Q: The target is an HTH hxlR-type domain-containing protein from Actinomycetes, and the binder is a nanobody.

Target: MTRSRAQDPNLCGVTAAIAVIDGKWKSILLWLLESGPRRPGELRRQLPGLTEKVLTQTLREMEADGLVHREVYDVLPLRTEYSLTGFGRELSEALAPLSDWGHRRLEKLAASQPVS

Starting design: EVQLVESGGGVVQPGRSLRLSCAASGFTIEDAALHWVRQAPGKGLEWIGNILAGGWTYYNPSLKSLVTISRDDSTNTLYLQMNSLRAEDTAIYYCARRFDDDDDDINDIDSLDYWGKGTLVTVSS

Predicted structure:
Amino acid sequence: MTRSRAQDPNLCGVTAAIAVIDGKWKSILLWLLESGPRRPGELRRQLPGLTEKVLTQTLREMEADGLVHREVYDVLPLRTEYSLTGFGRELSEALAPLSDWGHRRLEKLAASQPVS
Amino acid sequence: EVQLVESGGGVVQPGRSLRLSCAASGFTIEDAALHWVRQAPGKGLEWIGNILAGGWTYYNPSLKSLVTISRDDSTNTLYLQMNSLRAEDTAIYYCARRFDDDDDDINDIDSLDYWGKGTLVTVSS
């Protein structure tokens, strides 16, 4: 089994990390939660086009992956807040170099489209 | 046109259960947060609970053990199951929704902009 472990794509750390941020909103939600706990309305106001349904489904997936904690304050006025777990914060920090690379790619794409 | 129509109210004996319905038209209830609110005689509005578009439910802590909110997406209908009814549960029961979920408070009645006409439940021996 030694050969199969070295060539197993599921043991690739990059592949594993990308699997947990797959989708339109997960990386952006990690970024917004870096500064502290957020209410769902705060997240939606910053992300036009993010519906309550999609936000709830996305946060459920992130909670199941151990990235996000949902706190329910079960006293009126009833509120919820979302925050990064320690593991979620580690992932958010690990994404910074990838974000830098992505920004440089966007600059390259803008430079290949001449100003008319 | 958005419409919400409650039904299932009436006179019921204490200790019994009752299920209220809210038939929605003009929108898909799977895509909206829907709420139940009640008003007892001479009292203000009391939020009962909701079901979010994504399916999470939240309840007024004082009523949490007595009520269950569900929906049937195929019939576009919201339900309120009430158990162990008491005289203080006598009220007009409304279903309601927000047009835009801009508010962070789950139980914010002032943010509800479409309301049914209500259905009266009288708990009387």

How does this design sit on the target?

A: Every structure and binding outcome here is computed, and none is measured. Numbering is sequential along each chain, without an antibody scheme.

The binder's CDR1 meets target K53, while CDR2 lies against a helix and nearby strands. The acidic CDR3 reaches target R39, R44 and R45 and runs alongside L76 to T80. Framework residues touch the target loop around D74 and L76. This design is our first template, meaning the best design so far.

Q: Do the CDR2 mutations G54Q and Y58R make the binder stick better?

A: No, predicted binding is far worse. In the template, binder G54 hydrogen-bonds through its backbone to target R60, while binder Y58 hydrogen-bonds to target R70 and rests against V72, L78 and T80. The variant has no reliable pose. Arginine may repel target R70, or glutamine may fit poorly in glycine's place.

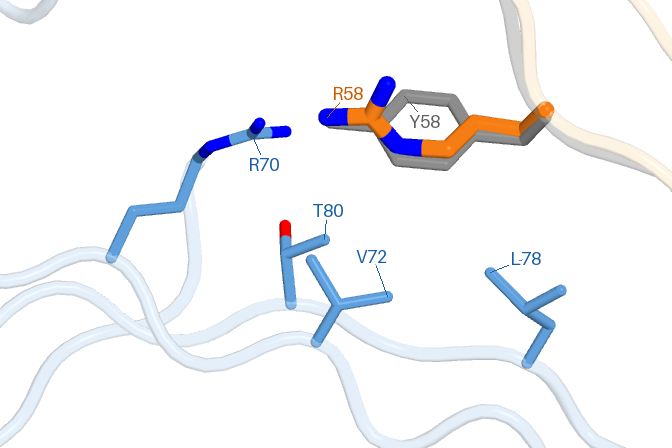
Y58R laid onto the earlier pose, with the old side chain gray, the new one orange, and target R70, V72, L78 and T80 blue. Dashes in these pictures mark polar contacts in a single prediction; only those that persist from model to model count as bonds in the text.

Q: How do L52D and W56T, also in CDR2, look for binding?

A: Poor; modelled binding deteriorates. Binder L52 lies against target E52, and binder W56 covers target T56, R60, R70 and Y82. The variant cannot be placed with confidence, but putting an acid beside a glutamate and removing a broad ring could both hurt.

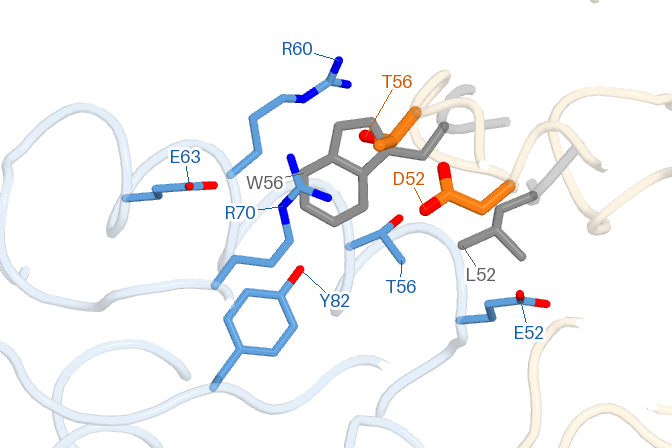
W56T and L52D with target E52, T56, R60, R70 and Y82.

Q: Does the variant with L52V and, in CDR3, R98Y bind more tightly than the template?

A: No, binding is predicted to be weaker. Binder L52 contacts target E52, which binder R98 only grazes, and the new contacts are uncertain. Shorter reach or the lost positive charge might matter; this step cannot separate them.

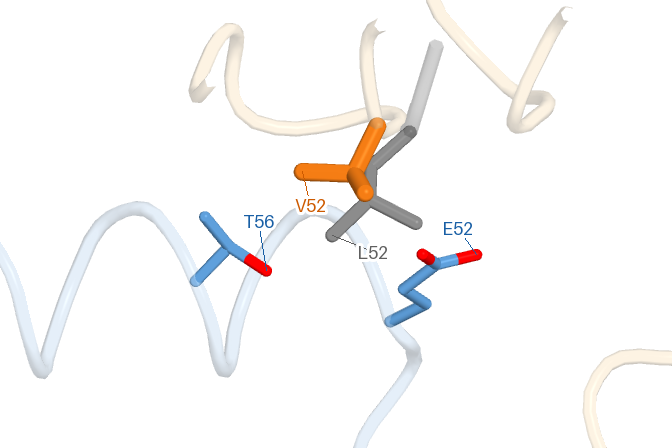
L52V with target E52 and T56.

Q: With E30D in CDR1 and I106S in CDR3, does the binder become less sticky?

A: Yes, less sticky in the prediction. Binder E30 forms a salt bridge with target K53. Binder I106 pairs backbones with target L78 and nestles against L78, R79 and T80. No dependable pose emerges, though aspartate's shorter reach and serine's lack of hydrophobic bulk are plausible costs.

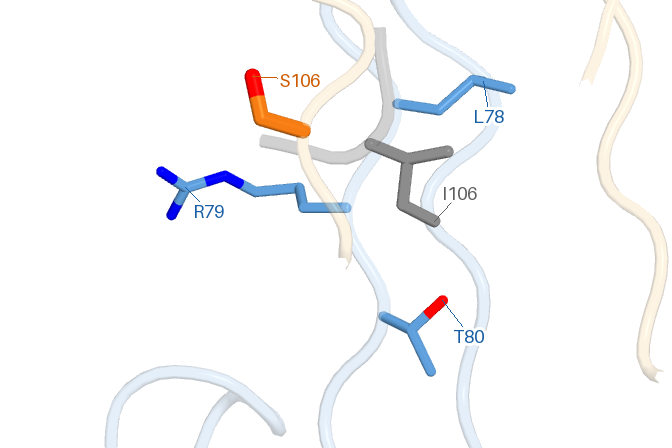
I106S with target L78, R79 and T80.

Q: Briefly, how does D100E in CDR3 change binding?

A: It leaves predicted binding about as is. Binder D100 hardly reaches target R44, whereas the longer glutamate lies against it and forms a salt bridge. That brings no clear benefit, so the starting design remains the template.

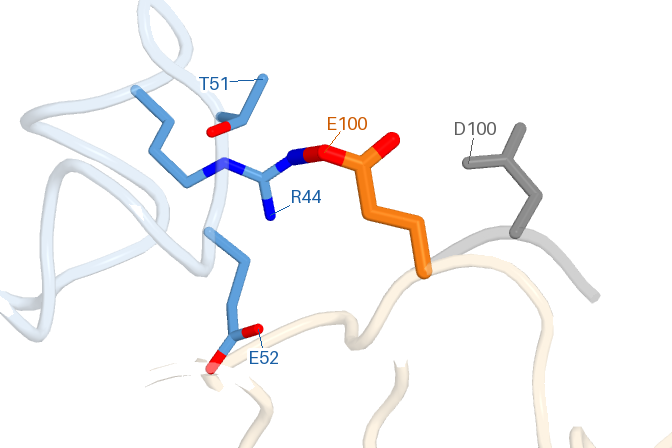
D100E, with the old binder laid onto the new pose, near target R44, T51 and E52.

Q: Does Y58F make the binder stick better?

A: No, it makes computed binding worse. Phenylalanine keeps the ring that meets target V72, L78 and T80 but lacks the hydroxyl. This suggests that the hydrogen bond to target R70 matters, although the variant's pose is unresolved.

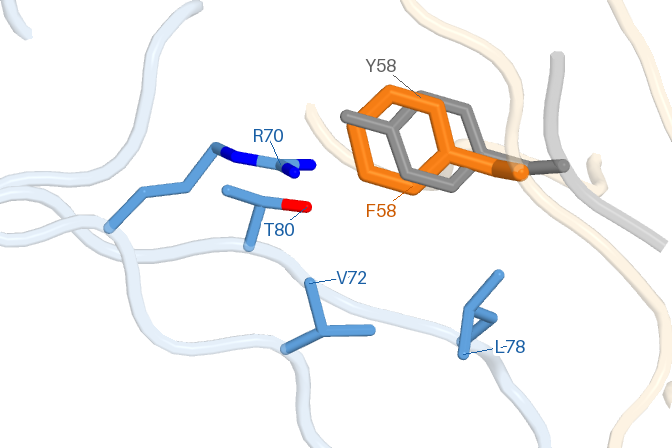
Y58F with target R70, V72, L78 and T80.

Q: How does A32Y in CDR1 look for binding?

A: Promising: predicted binding improves greatly, and this becomes the template. Binder A32 brushes target E52, yet the tyrosine makes no lasting target contact. Binder D104 and D105 even lose salt bridges to target R45 and R39, respectively. The contacts do not explain the gain; perhaps tyrosine steadies the binder's own loops.

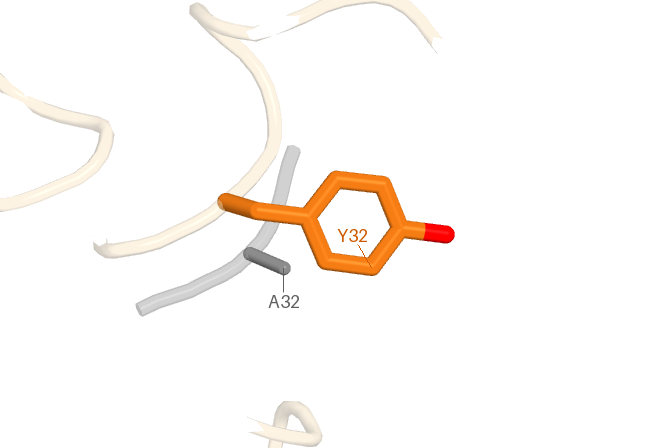
A32Y, with no target residue close enough to be drawn.

Q: Does adding A33S and L34M in CDR1 give tighter binding than the template?

A: Yes, binding is predicted to be tighter, and both mutations carry forward. Binder position 33 skims target E52 before and after, position 34 has no stable target contact either way, and binder I106 stops resting on target R79. None of this explains the improvement, and neither mutation can take sole credit.

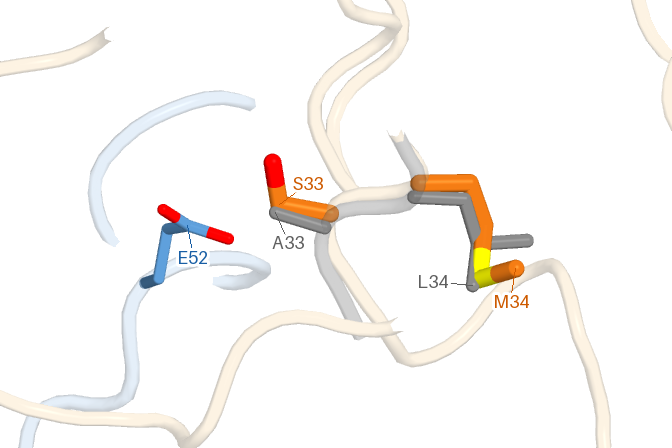
A33S and L34M with target E52.

Q: With W56T alone, does the binder become less sticky?

A: Yes, it is expected to be far less sticky. In this template, the tryptophan spreads across target T56, L59, R60, R70 and Y82. Threonine only grazes target T56, R60 and R70, and seems too small for the patch. A regained salt bridge from binder D104 to target R45 does not compensate.

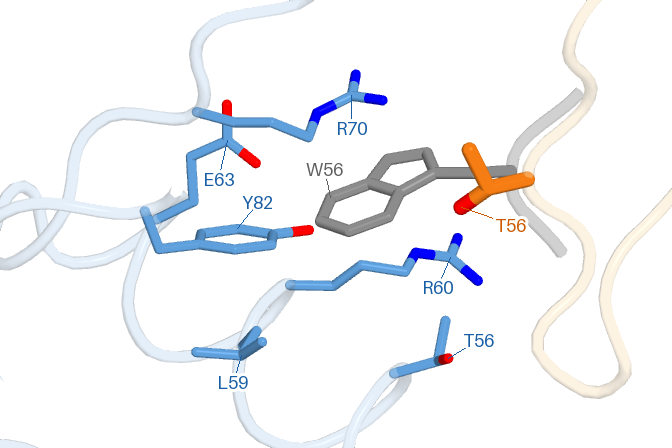
W56T with target T56, L59, R60, R70 and Y82.

Q: How does W56Q change binding?

A: It sharply erodes modelled binding. Of the patch under the tryptophan, glutamine keeps only target R70. A flexible polar chain appears to be a poor substitute for the flat ring.

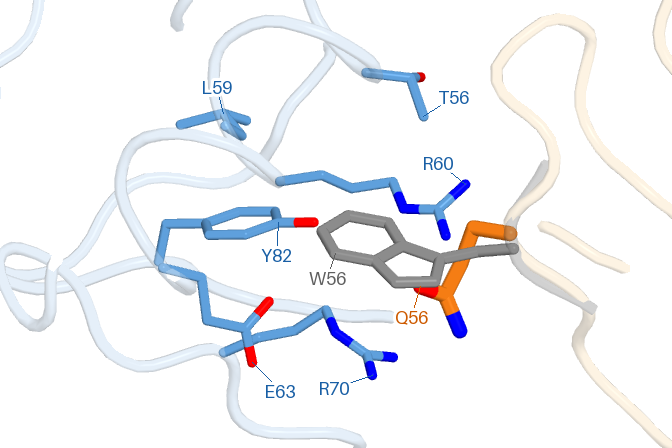
W56Q with target T56, L59, R60, R70 and Y82.

Q: Do D105Q and N107L in CDR3 make the binder stick better?

A: No, predicted binding is much worse. Binder D105 touches target P77 and now forms a salt bridge with target R79; glutamine merely brushes target L78. Leucine keeps binder N107's contacts with target L76 and P77 but loses its hydrogen bond to the L78 backbone. Binder D102 also loses a salt bridge to target R45. Any of these polar losses could contribute.

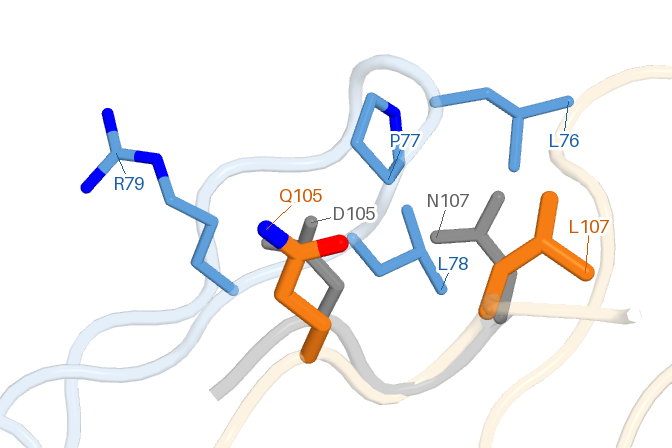
N107L and D105Q with target L76, P77, L78 and R79.

Q: How does W56I look for binding?

A: Poor; computed binding falls steeply. Isoleucine still sits against target T56, R60 and R70 but misses L59 and Y82. Hydrophobic character alone seems insufficient without tryptophan's reach.

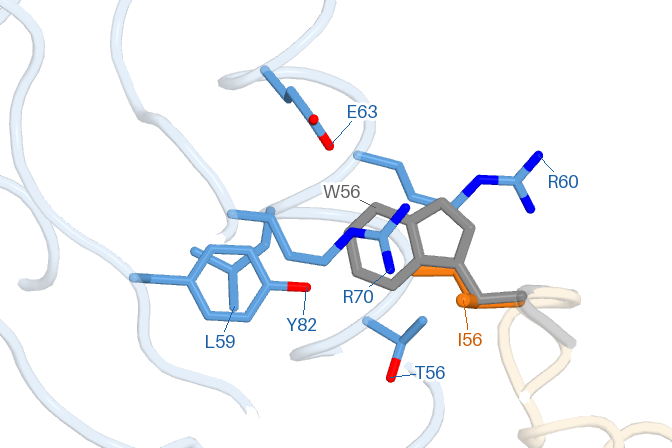
W56I with target T56, L59, R60, R70 and Y82.

Q: Does the variant with Y32N and S33L bind more tightly than the template?

A: No, predicted binding is far weaker. Both CDR1 residues only lightly touch target E52 in the template, and the variant has no trustworthy pose. Losing the tyrosine probably undoes its earlier benefit, but leucine's bulk may also contribute.

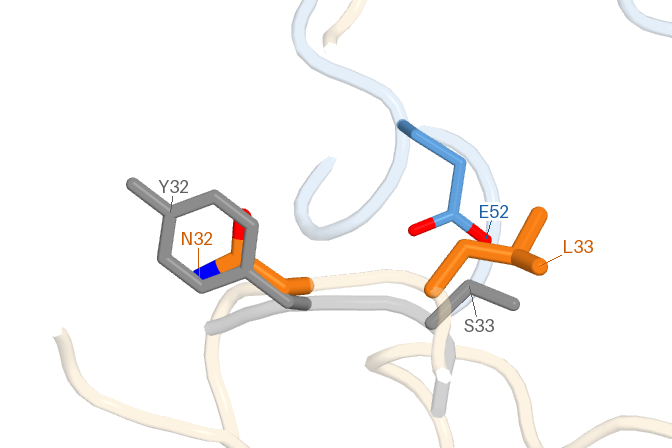
S33L and Y32N with target E52.

Q: With F99P in CDR3, does the binder become less sticky?

A: No, it is predicted to become stickier, so this step gives a new template. Neither residue keeps steady contact with the target. However, binder L52 settles against target E52 again, and binder D100 gains a hydrogen bond to that residue's backbone. Proline restricts the chain and may favor a suitable CDR3 shape.

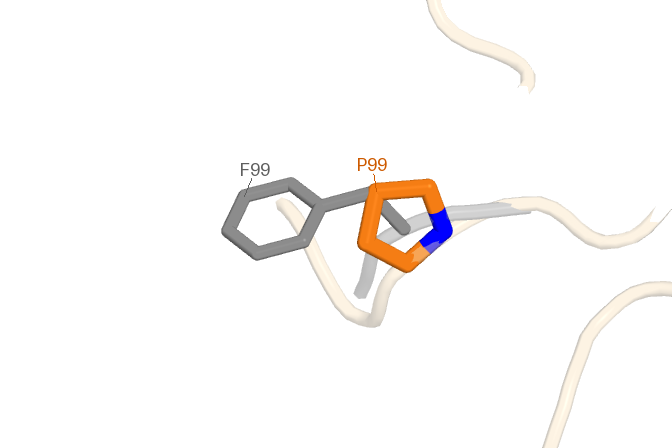
F99P, with no target residue near enough to be drawn.

Q: How does W56T change binding on this template?

A: It greatly erodes predicted binding here too. Tryptophan's broad coverage shrinks to glancing contact with target R60 and R70, and the newly gained contacts with target E52 disappear. The proline apparently does not make the ring dispensable.

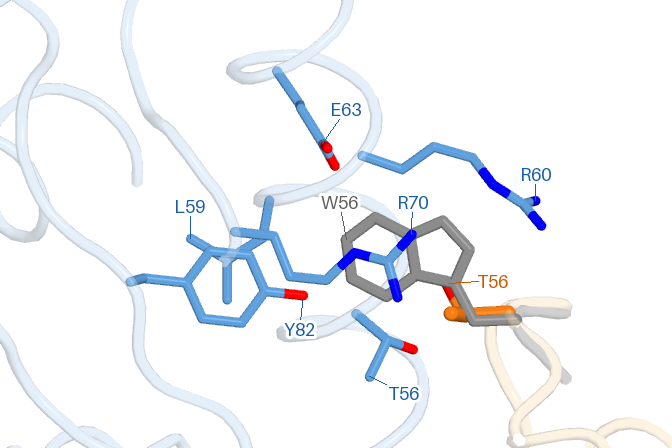
W56T with target T56, L59, R60, R70 and Y82.

Q: Does W56D make the binder stick better?

A: No, modelled binding is far worse. Aspartate forms salt bridges with target R60 and R70, but the ring's packing is gone. Binder L52 also loses target E52, and binder Y58 loses target L78. Covering this patch seems to matter more than matching its charge.

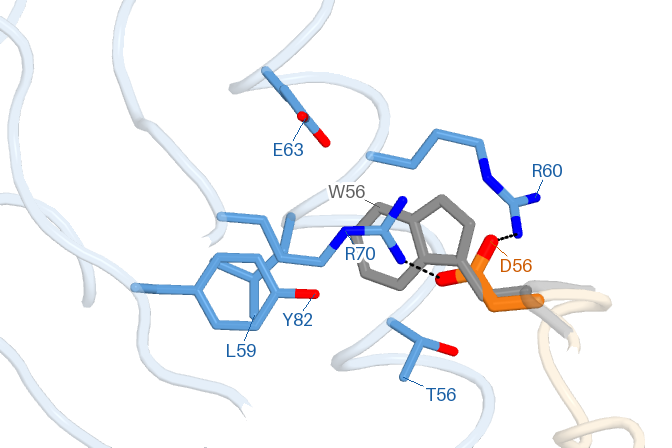
W56D with target T56, L59, R60, R70 and Y82.

Q: How does A53Q in CDR2 look for binding?

A: Poor; expected binding drops sharply. Binder A53 rests on target K53, and glutamine reaches target E52 as well. But binder E30 and L52 lose their packing against target K53 and E52, respectively, and binder D101 comes close to the like-charged target E52. The larger side chain probably disturbs its neighbors.

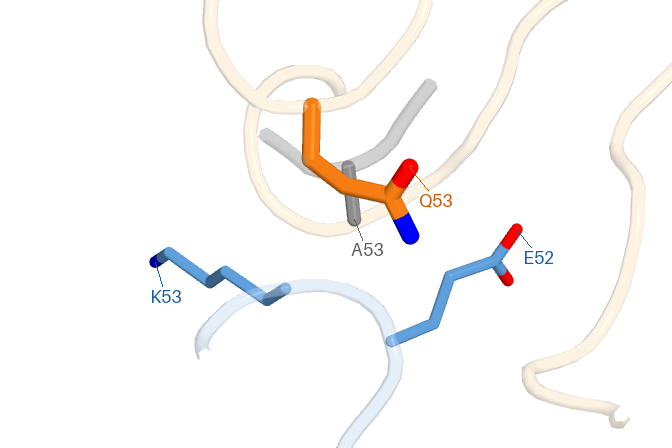
A53Q with target E52 and K53.

Q: Which design is best overall?

A: The one carrying A32Y, A33S, L34M and F99P. Its predicted binding is far better than the starting design's, and its interface is modelled with confidence.

Its sequence: EVQLVESGGGVVQPGRSLRLSCAASGFTIEDYSMHWVRQAPGKGLEWIGNILAGGWTYYNPSLKSLVTISRDDSTNTLYLQMNSLRAEDTAIYYCARRPDDDDDDINDIDSLDYWGKGTLVTVSS

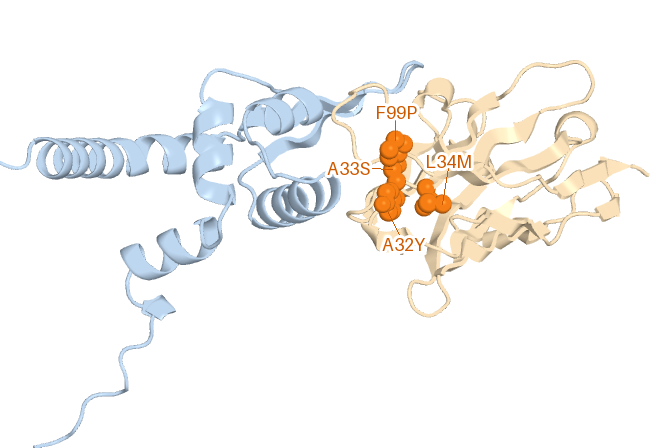
The final complex, with the target pale blue, the binder pale orange, and side chains that differ from the start as orange spheres.

Q: What does this target want from a binder?

A: The predictions favor aromatic anchors in CDR2: W56 over target T56, L59, R60, R70 and Y82, and binder Y58 with its hydroxyl for target R70. Binder position 53 fares better small.

Around these, binder acids meet basic target residues: E30 and D31 pair with target K53, and D100, D102 and D105 with target R44, R45 and R79. The binder's hydrophobic I106 and polar N107 hold the target loop at L78, helped along that loop by framework W47, P61 and K64. Their individual importance is less certain, as most are changed only in pairs or not at all.

The predictions also favor binder Y32, P99 and the S33 and M34 pair, which hardly touch the target and may shape the loops. They disfavor shrinking binder W56, even to gain salt bridges, removing the hydroxyl of Y58, and crowding position 53 with glutamine.